Engineer: What surface of the target does the binder cover?

Analyst: A largely helical face with exposed hydrophobic side chains and several lysines and arginines nearby. The target is a Tat pathway signal sequence domain protein from an unclassified Neisseria, and the binder is a nanobody. All structures and binding effects here come from computation, with no experimental measurement behind them.

Engineer: The target sequence is: MKTTVLTTALAALTLAALPAAGAEENANRRACRLGAELFYIINDAAINGQTEQQAMSRAENAVTQKFPGAGQELYHRLRDSGHLAQKFREMKSFDQTADKNIGTADKLRRNKESYAQALQKCAAEN

The starting nanobody, numbered sequentially like the target, is: QVQLQESGGGLVQPGGSLRLSCSASGSTSNINLMGWYRQALGKQRELVANILNNGLAVYIDSVKGRFTISRDNAKNMVYLQMNSLKPEDTAVYFCNARDLYGDFLPEGKDYWGQGTQVTVSS

The two are predicted to dock like this:
Amino acid sequence: MKTTVLTTALAALTLAALPAAGAEENANRRACRLGAELFYIINDAAINGQTEQQAMSRAENAVTQKFPGAGQELYHRLRDSGHLAQKFREMKSFDQTADKNIGTADKLRRNKESYAQALQKCAAEN
Amino acid sequence: QVQLQESGGGLVQPGGSLRLSCSASGSTSNINLMGWYRQALGKQRELVANILNNGLAVYIDSVKGRFTISRDNAKNMVYLQMNSLKPEDTAVYFCNARDLYGDFLPEGKDYWGQGTQVTVSS
């Protein structure tokens, strides 16, 4: 009676980790995490007053380190279309026109918190 | 898909206040920008205020000092506190949410609520 429960629980965990459904969910989760990473970087760069070239270089390096293989195709489309650079310029415009009551340290902290929350949602929704 | 639900509109006298709320549900993980737009009768929809997930906000000039946008990322809520209301603020107010990817990915479109009427009249 007691030994059957333990064996069933372990088998169920291993089977849930292997099936083809995980491959499609992993691709969605990967795209979600890539978006969170890129948004964090462009906002951090904007808050820190970096140039567009610096922001784009940071994004390239992060994707190379954290998203080898399949994640790079989506990143390349965002880079090559100019979409990512356009979003960085929007973030710079926000920083220039935003309510100045929020200090730089607060902006950076909130950006880190937003990134952590986005990653948590990526895992929960994918 | 993201679903947006607005509340808080109504009829108010000039100088009065209203607080709009917008709740976002569904696939919210890549929503980086939320905001309020308004459309007066016979006019184009215009931005009122936008707020990033890091709290940075922008406003059109006509509402600066009177309106305050805020958001609660944990609850997926955005708010618009509207003070010192004027007849020219009369409009349907729409909540908007945008994905980082914009139009680039199938999920990257703008999302809109159905709108809530704000009427400022004496």

What does Y101D do in the first trial?

Analyst: It makes a poorer predicted binder. In the binder's CDR3, Tyr101 hydrogen-bonds to the backbone of target Ala31 and Gly35 and lies against Gly35, Leu74 and Leu78. With aspartate, no reliable pose emerges. A short, charged side chain probably suits this greasy patch badly.

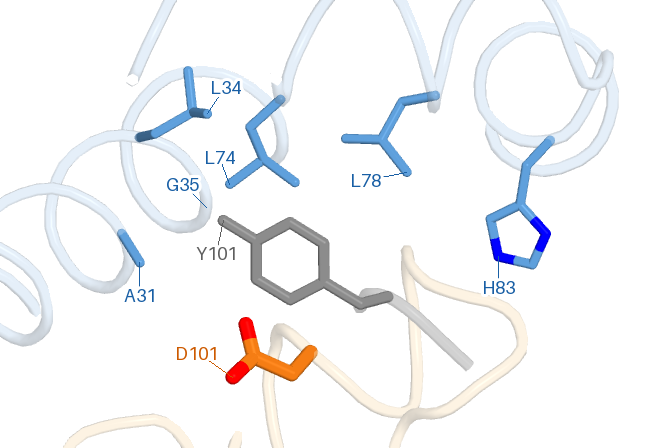
Y101D beside target Ala31, Gly35, Leu74 and Leu78, with the old side chain gray, the new one orange and target residues blue. Dashes in these pictures mark polar contacts in a single prediction; the text goes by what most predictions agree on, which may be fewer bonds.

Engineer: And L33N, in CDR1?

Analyst: Predicted affinity decreases. Binder Leu33 rests against target Phe94, and with asparagine the binder's placement becomes uncertain. A polar amide is likely a poor substitute for leucine beside an aromatic ring.

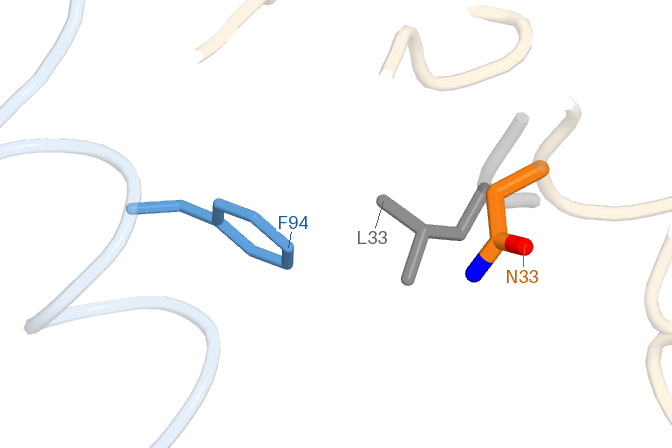
L33N with target Phe94.

Engineer: How does Y101Q fare?

Analyst: Predicted binding is reduced, again without a dependable pose. Glutamine is neutral and can form hydrogen bonds, so aspartate's charge is unlikely to be the whole explanation. Both lack the broad ring that meets the target's leucines.

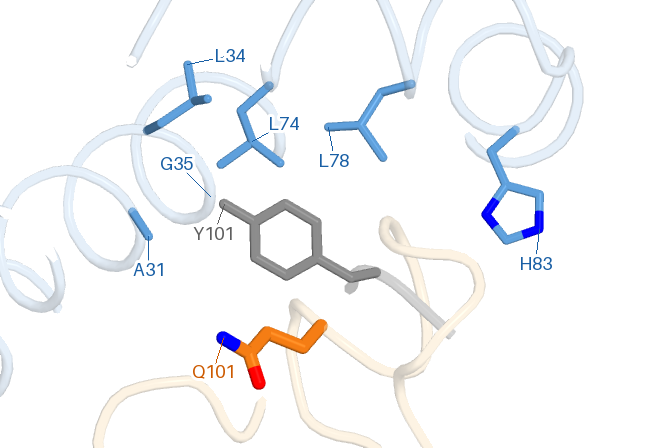
Y101Q near target Ala31, Gly35, Leu74 and Leu78.

Engineer: What about G26N?

Analyst: Predicted binding is essentially unchanged. Gly26 in CDR1 only grazes target Glu125, and asparagine finds no lasting partner. Binder Ser29 loses its contacts with Lys121 and Glu125, and Tyr101 leaves Leu74, while Leu56 gains Phe94. Position 26 appears peripheral, and the starting nanobody remains the working design.

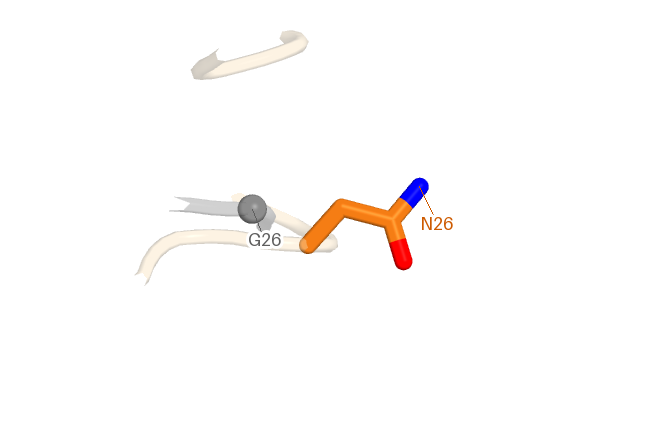
G26N, with the old binder laid onto the new pose and no target residue close enough to draw.

Engineer: What happens with L100P?

Analyst: Predicted affinity stays about level, so the substitution is not kept. Leu100 in CDR3 nestles against target Gly35, Leu38, Phe39 and Lys87, and its backbone hydrogen-bonds to His83. Proline holds none of these consistently, while neighbouring Tyr101 trades Leu74 for Ala31. The contacts don't explain why that loss costs so little.

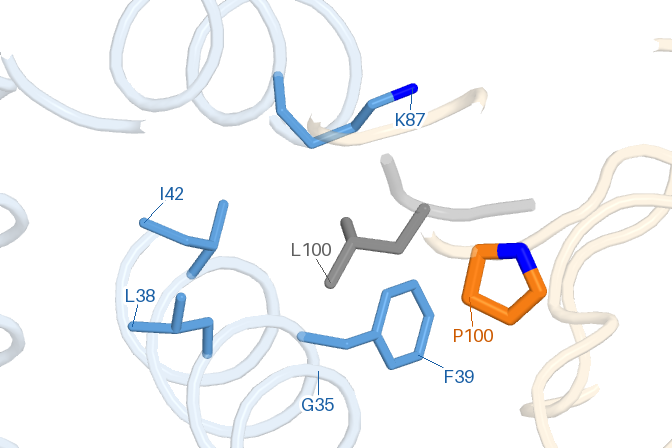
L100P beside target Gly35, Leu38, Phe39 and Lys87.

Engineer: And Y101M?

Analyst: This is a poorer predicted binder, with no trustworthy pose. Methionine is hydrophobic but has neither tyrosine's flat ring nor its hydroxyl. Taken with aspartate and glutamine, that suggests the site needs tyrosine's shape, perhaps with its hydrogen bonding, more than greasiness alone.

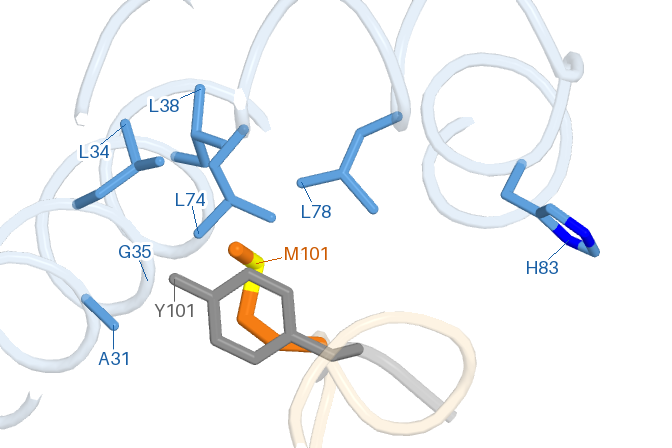
Y101M among target Ala31, Gly35, Leu74 and Leu78.

Engineer: Where does L100R lead?

Analyst: Predicted affinity decreases, and the complex can no longer be placed with confidence. Arginine would bring a long, positive side chain to where leucine meets target Leu38, Phe39 and Lys87. Since proline is tolerated, the added bulk or charge seems a likelier cause than the missing leucine.

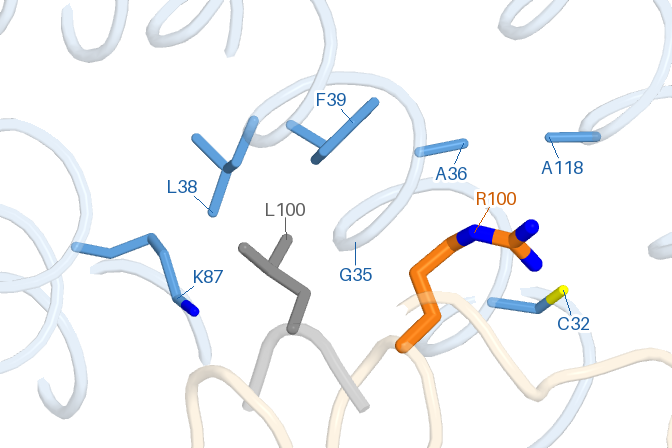
L100R near target Leu38, Phe39 and Lys87.

Engineer: What does P106G do?

Analyst: Predicted binding is greatly improved, and this becomes the working design. Pro106 in CDR3 has no stable target contact, and glycine just brushes Leu78 and His83. Elsewhere, binder Leu56 gains target Phe94 and Ile102, and Tyr101 gains Ala36, while Asn30, Asn50 and Leu52 lose Cys32, Phe94 and Phe39, respectively. Proline restricts the backbone and glycine frees it, so the benefit plausibly comes from letting the loop settle differently.

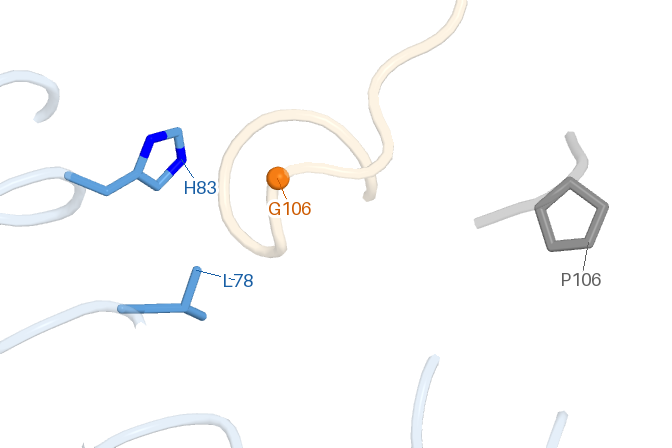
P106G near target Leu78 and His83, with the old binder laid onto the new pose.

Engineer: On that background, how is V58I?

Analyst: It is a poorer predicted binder, so valine stays. Val58 in CDR2 sits against target Phe94 and Thr97. Isoleucine retains both and also reaches Ala98. An added contact need not help, and the larger side chain may hold the two backbones apart.

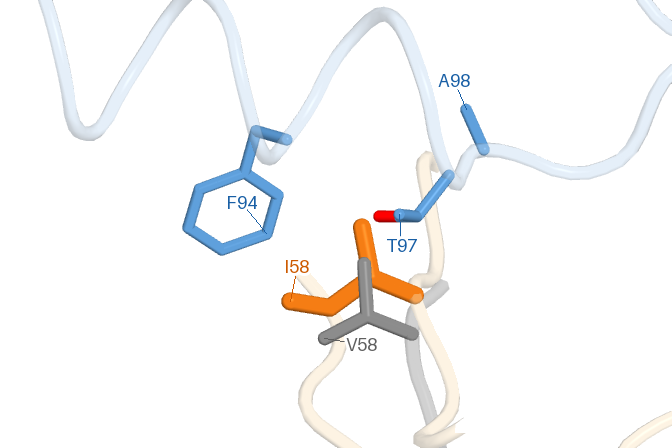
V58I with target Phe94, Thr97 and Ala98.

Engineer: And L56I?

Analyst: Predicted affinity increases, and the substitution joins P106G in the working design. Leu56 in CDR2 touches target Phe94, Ala98, Ile102 and Lys107. Isoleucine keeps the last two and exchanges the others for Arg110, while binder Ser29 gains a backbone hydrogen bond to Lys121. The side chains are the same size, so branching nearer the backbone probably fits better against Ile102 and the hydrocarbon stems of the basic residues.

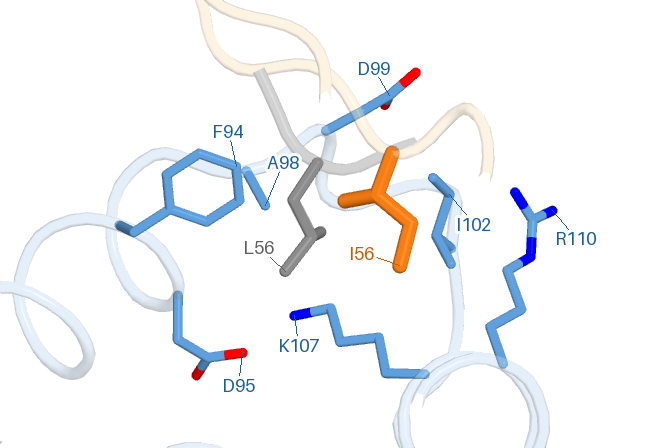
L56I among target Phe94, Ala98, Ile102, Lys107 and Arg110.

Engineer: What comes of D103T?

Analyst: Predicted binding is sharply reduced. In the working design, Asp103 of CDR3 lies against target Lys87 and forms a salt bridge with it, although the like-charged Glu90 is close. Threonine preserves the backbone hydrogen bond to His83 but offers Lys87 only a neutral hydrogen bond. The charge pairing apparently far outweighs any repulsion from Glu90.

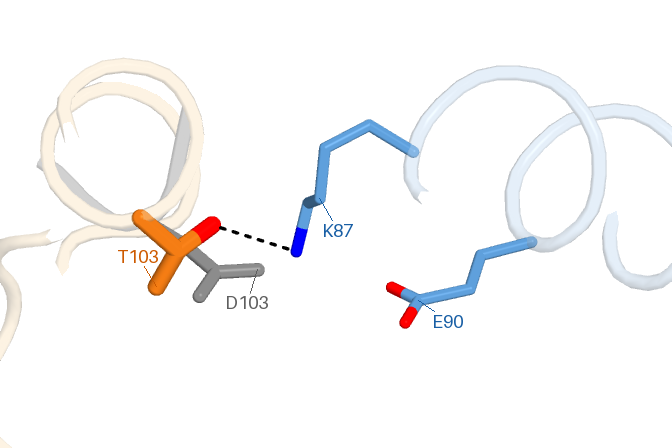
D103T with target Lys87 and Glu90.

Engineer: How about L33P?

Analyst: The result is a much poorer predicted binder. Leu33 now only skims target Phe94. Proline sits more fully against it, but the pose shifts. Binder Asn54 and Ile56 lose Arg110, and Ser29 swaps its backbone hydrogen bond to Lys121 for packing, while Thr28 gains Glu125 and Asn32 gains Phe39. Given the asparagine result too, leucine may help support the binder's loops, a role that proline's constrained backbone could disrupt.

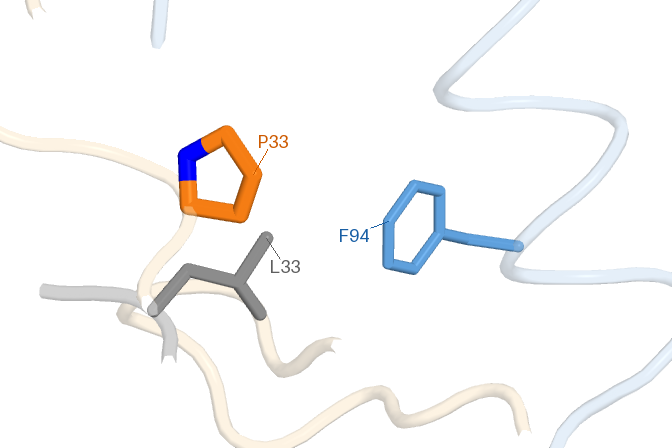
L33P next to target Phe94.

Engineer: What is the effect of V58A?

Analyst: Predicted affinity increases substantially, and the working design takes it on alongside P106G and L56I. Val58 by now touches target Phe94, Thr97 and Ala98, and alanine gives up only Ala98. Binder Asn50 regains Phe94, and Tyr59 forms a backbone-to-backbone hydrogen bond with Thr97. A smaller side chain seems to let the chains draw together, which also fits the result with isoleucine.

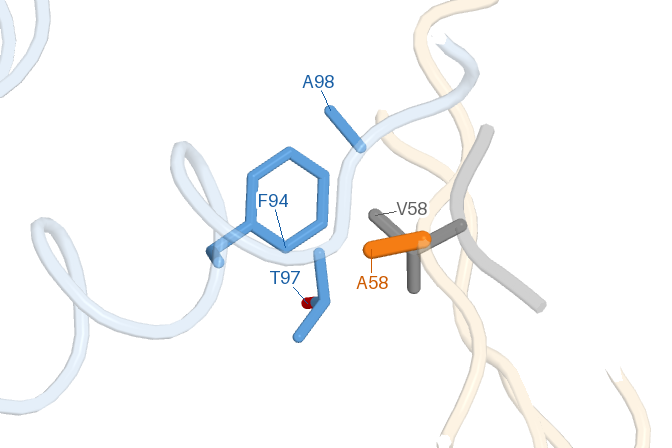
V58A beside target Phe94, Thr97 and Ala98.

Engineer: And Y101S on this design?

Analyst: Predicted binding is reduced. Tyr101 now has a different setting from the start, lying on target Gly35, Ala36, Phe39 and Ala118. Serine reaches only Gly35, and binder Asn30 loses its hydrogen bond to Lys121. A hydroxyl without the ring likely leaves too much of this surface uncovered.

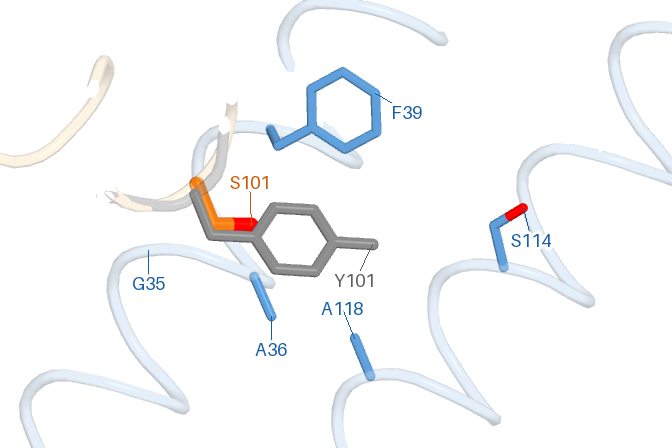
Y101S with target Gly35, Ala36, Phe39 and Ala118.

Engineer: What does I56Y give?

Analyst: A poorer predicted binder, so isoleucine stays. In the working design, Ile56 touches target Phe94, Ile102, Lys107 and Arg110. Tyrosine loses Arg110 but adds Ala98 and a hydrogen bond to Asp95. Binder Asn54 gains a hydrogen bond to Ser114, while Asn30 loses its bond to Lys121. Like leucine, tyrosine reaches Ala98 and misses Arg110, which suggests that isoleucine's compact shape matters more than extra reach.

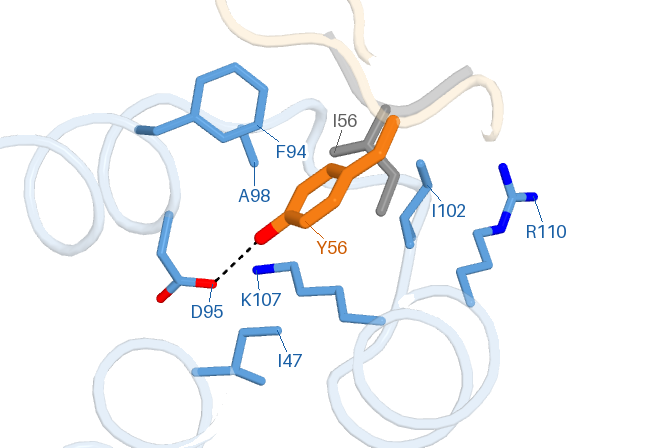
I56Y among target Phe94, Asp95, Ala98, Ile102, Lys107 and Arg110.

Engineer: Which design is best overall?

Analyst: L56I+V58A+P106G, a far better predicted binder than the start, with a confidently modelled interface.

Its sequence is: QVQLQESGGGLVQPGGSLRLSCSASGSTSNINLMGWYRQALGKQRELVANILNNGIAAYIDSVKGRFTISRDNAKNMVYLQMNSLKPEDTAVYFCNARDLYGDFLGEGKDYWGQGTQVTVSS

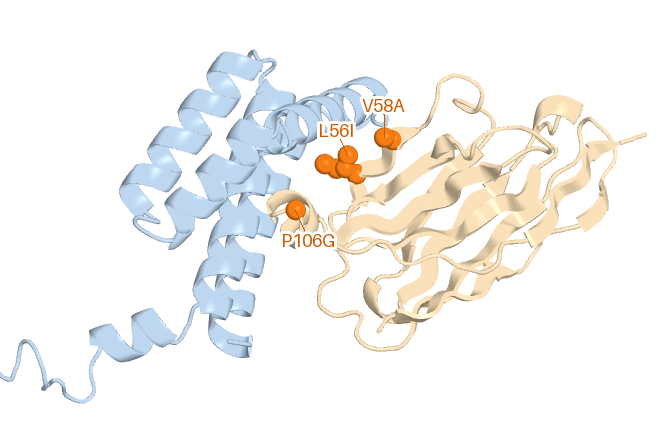
The whole final complex, with the target pale blue, the binder pale orange and the side chains that differ from the start as orange spheres.

Engineer: So what does this target want from a binder?

Analyst: The predictions favor hydrophobic cover over two patches. Around target Gly35 and Phe39, CDR3 supplies it. Tyrosine at 101 is preferred to every replacement tried, and Leu100 touches Phe39. Phe104 meets Leu38, Phe39, Ile42, Lys87 and Met91, and Leu105 meets Ala31, Leu34 and Gly35, though neither binder position is varied. Beside them, the predictions favor a negative charge at 103 for target Lys87 and a flexible glycine at 106.

Around target Phe94, they favor a close-fitting CDR2, with Asn50 and Leu52 against the ring, isoleucine at 56 and a small alanine at 58. Binder Ala57 and Tyr59 pair their backbones with those of target Asp99 and Thr97. Further hydrogen bonds link binder Asn54 to Arg110, and Ser29 and Asn30 to Lys121.

The changes to avoid, by these predictions, are added bulk at 56 or 58, arginine at 100, asparagine or proline in place of Leu33, and loss of the ring at 101 or the charge at 103.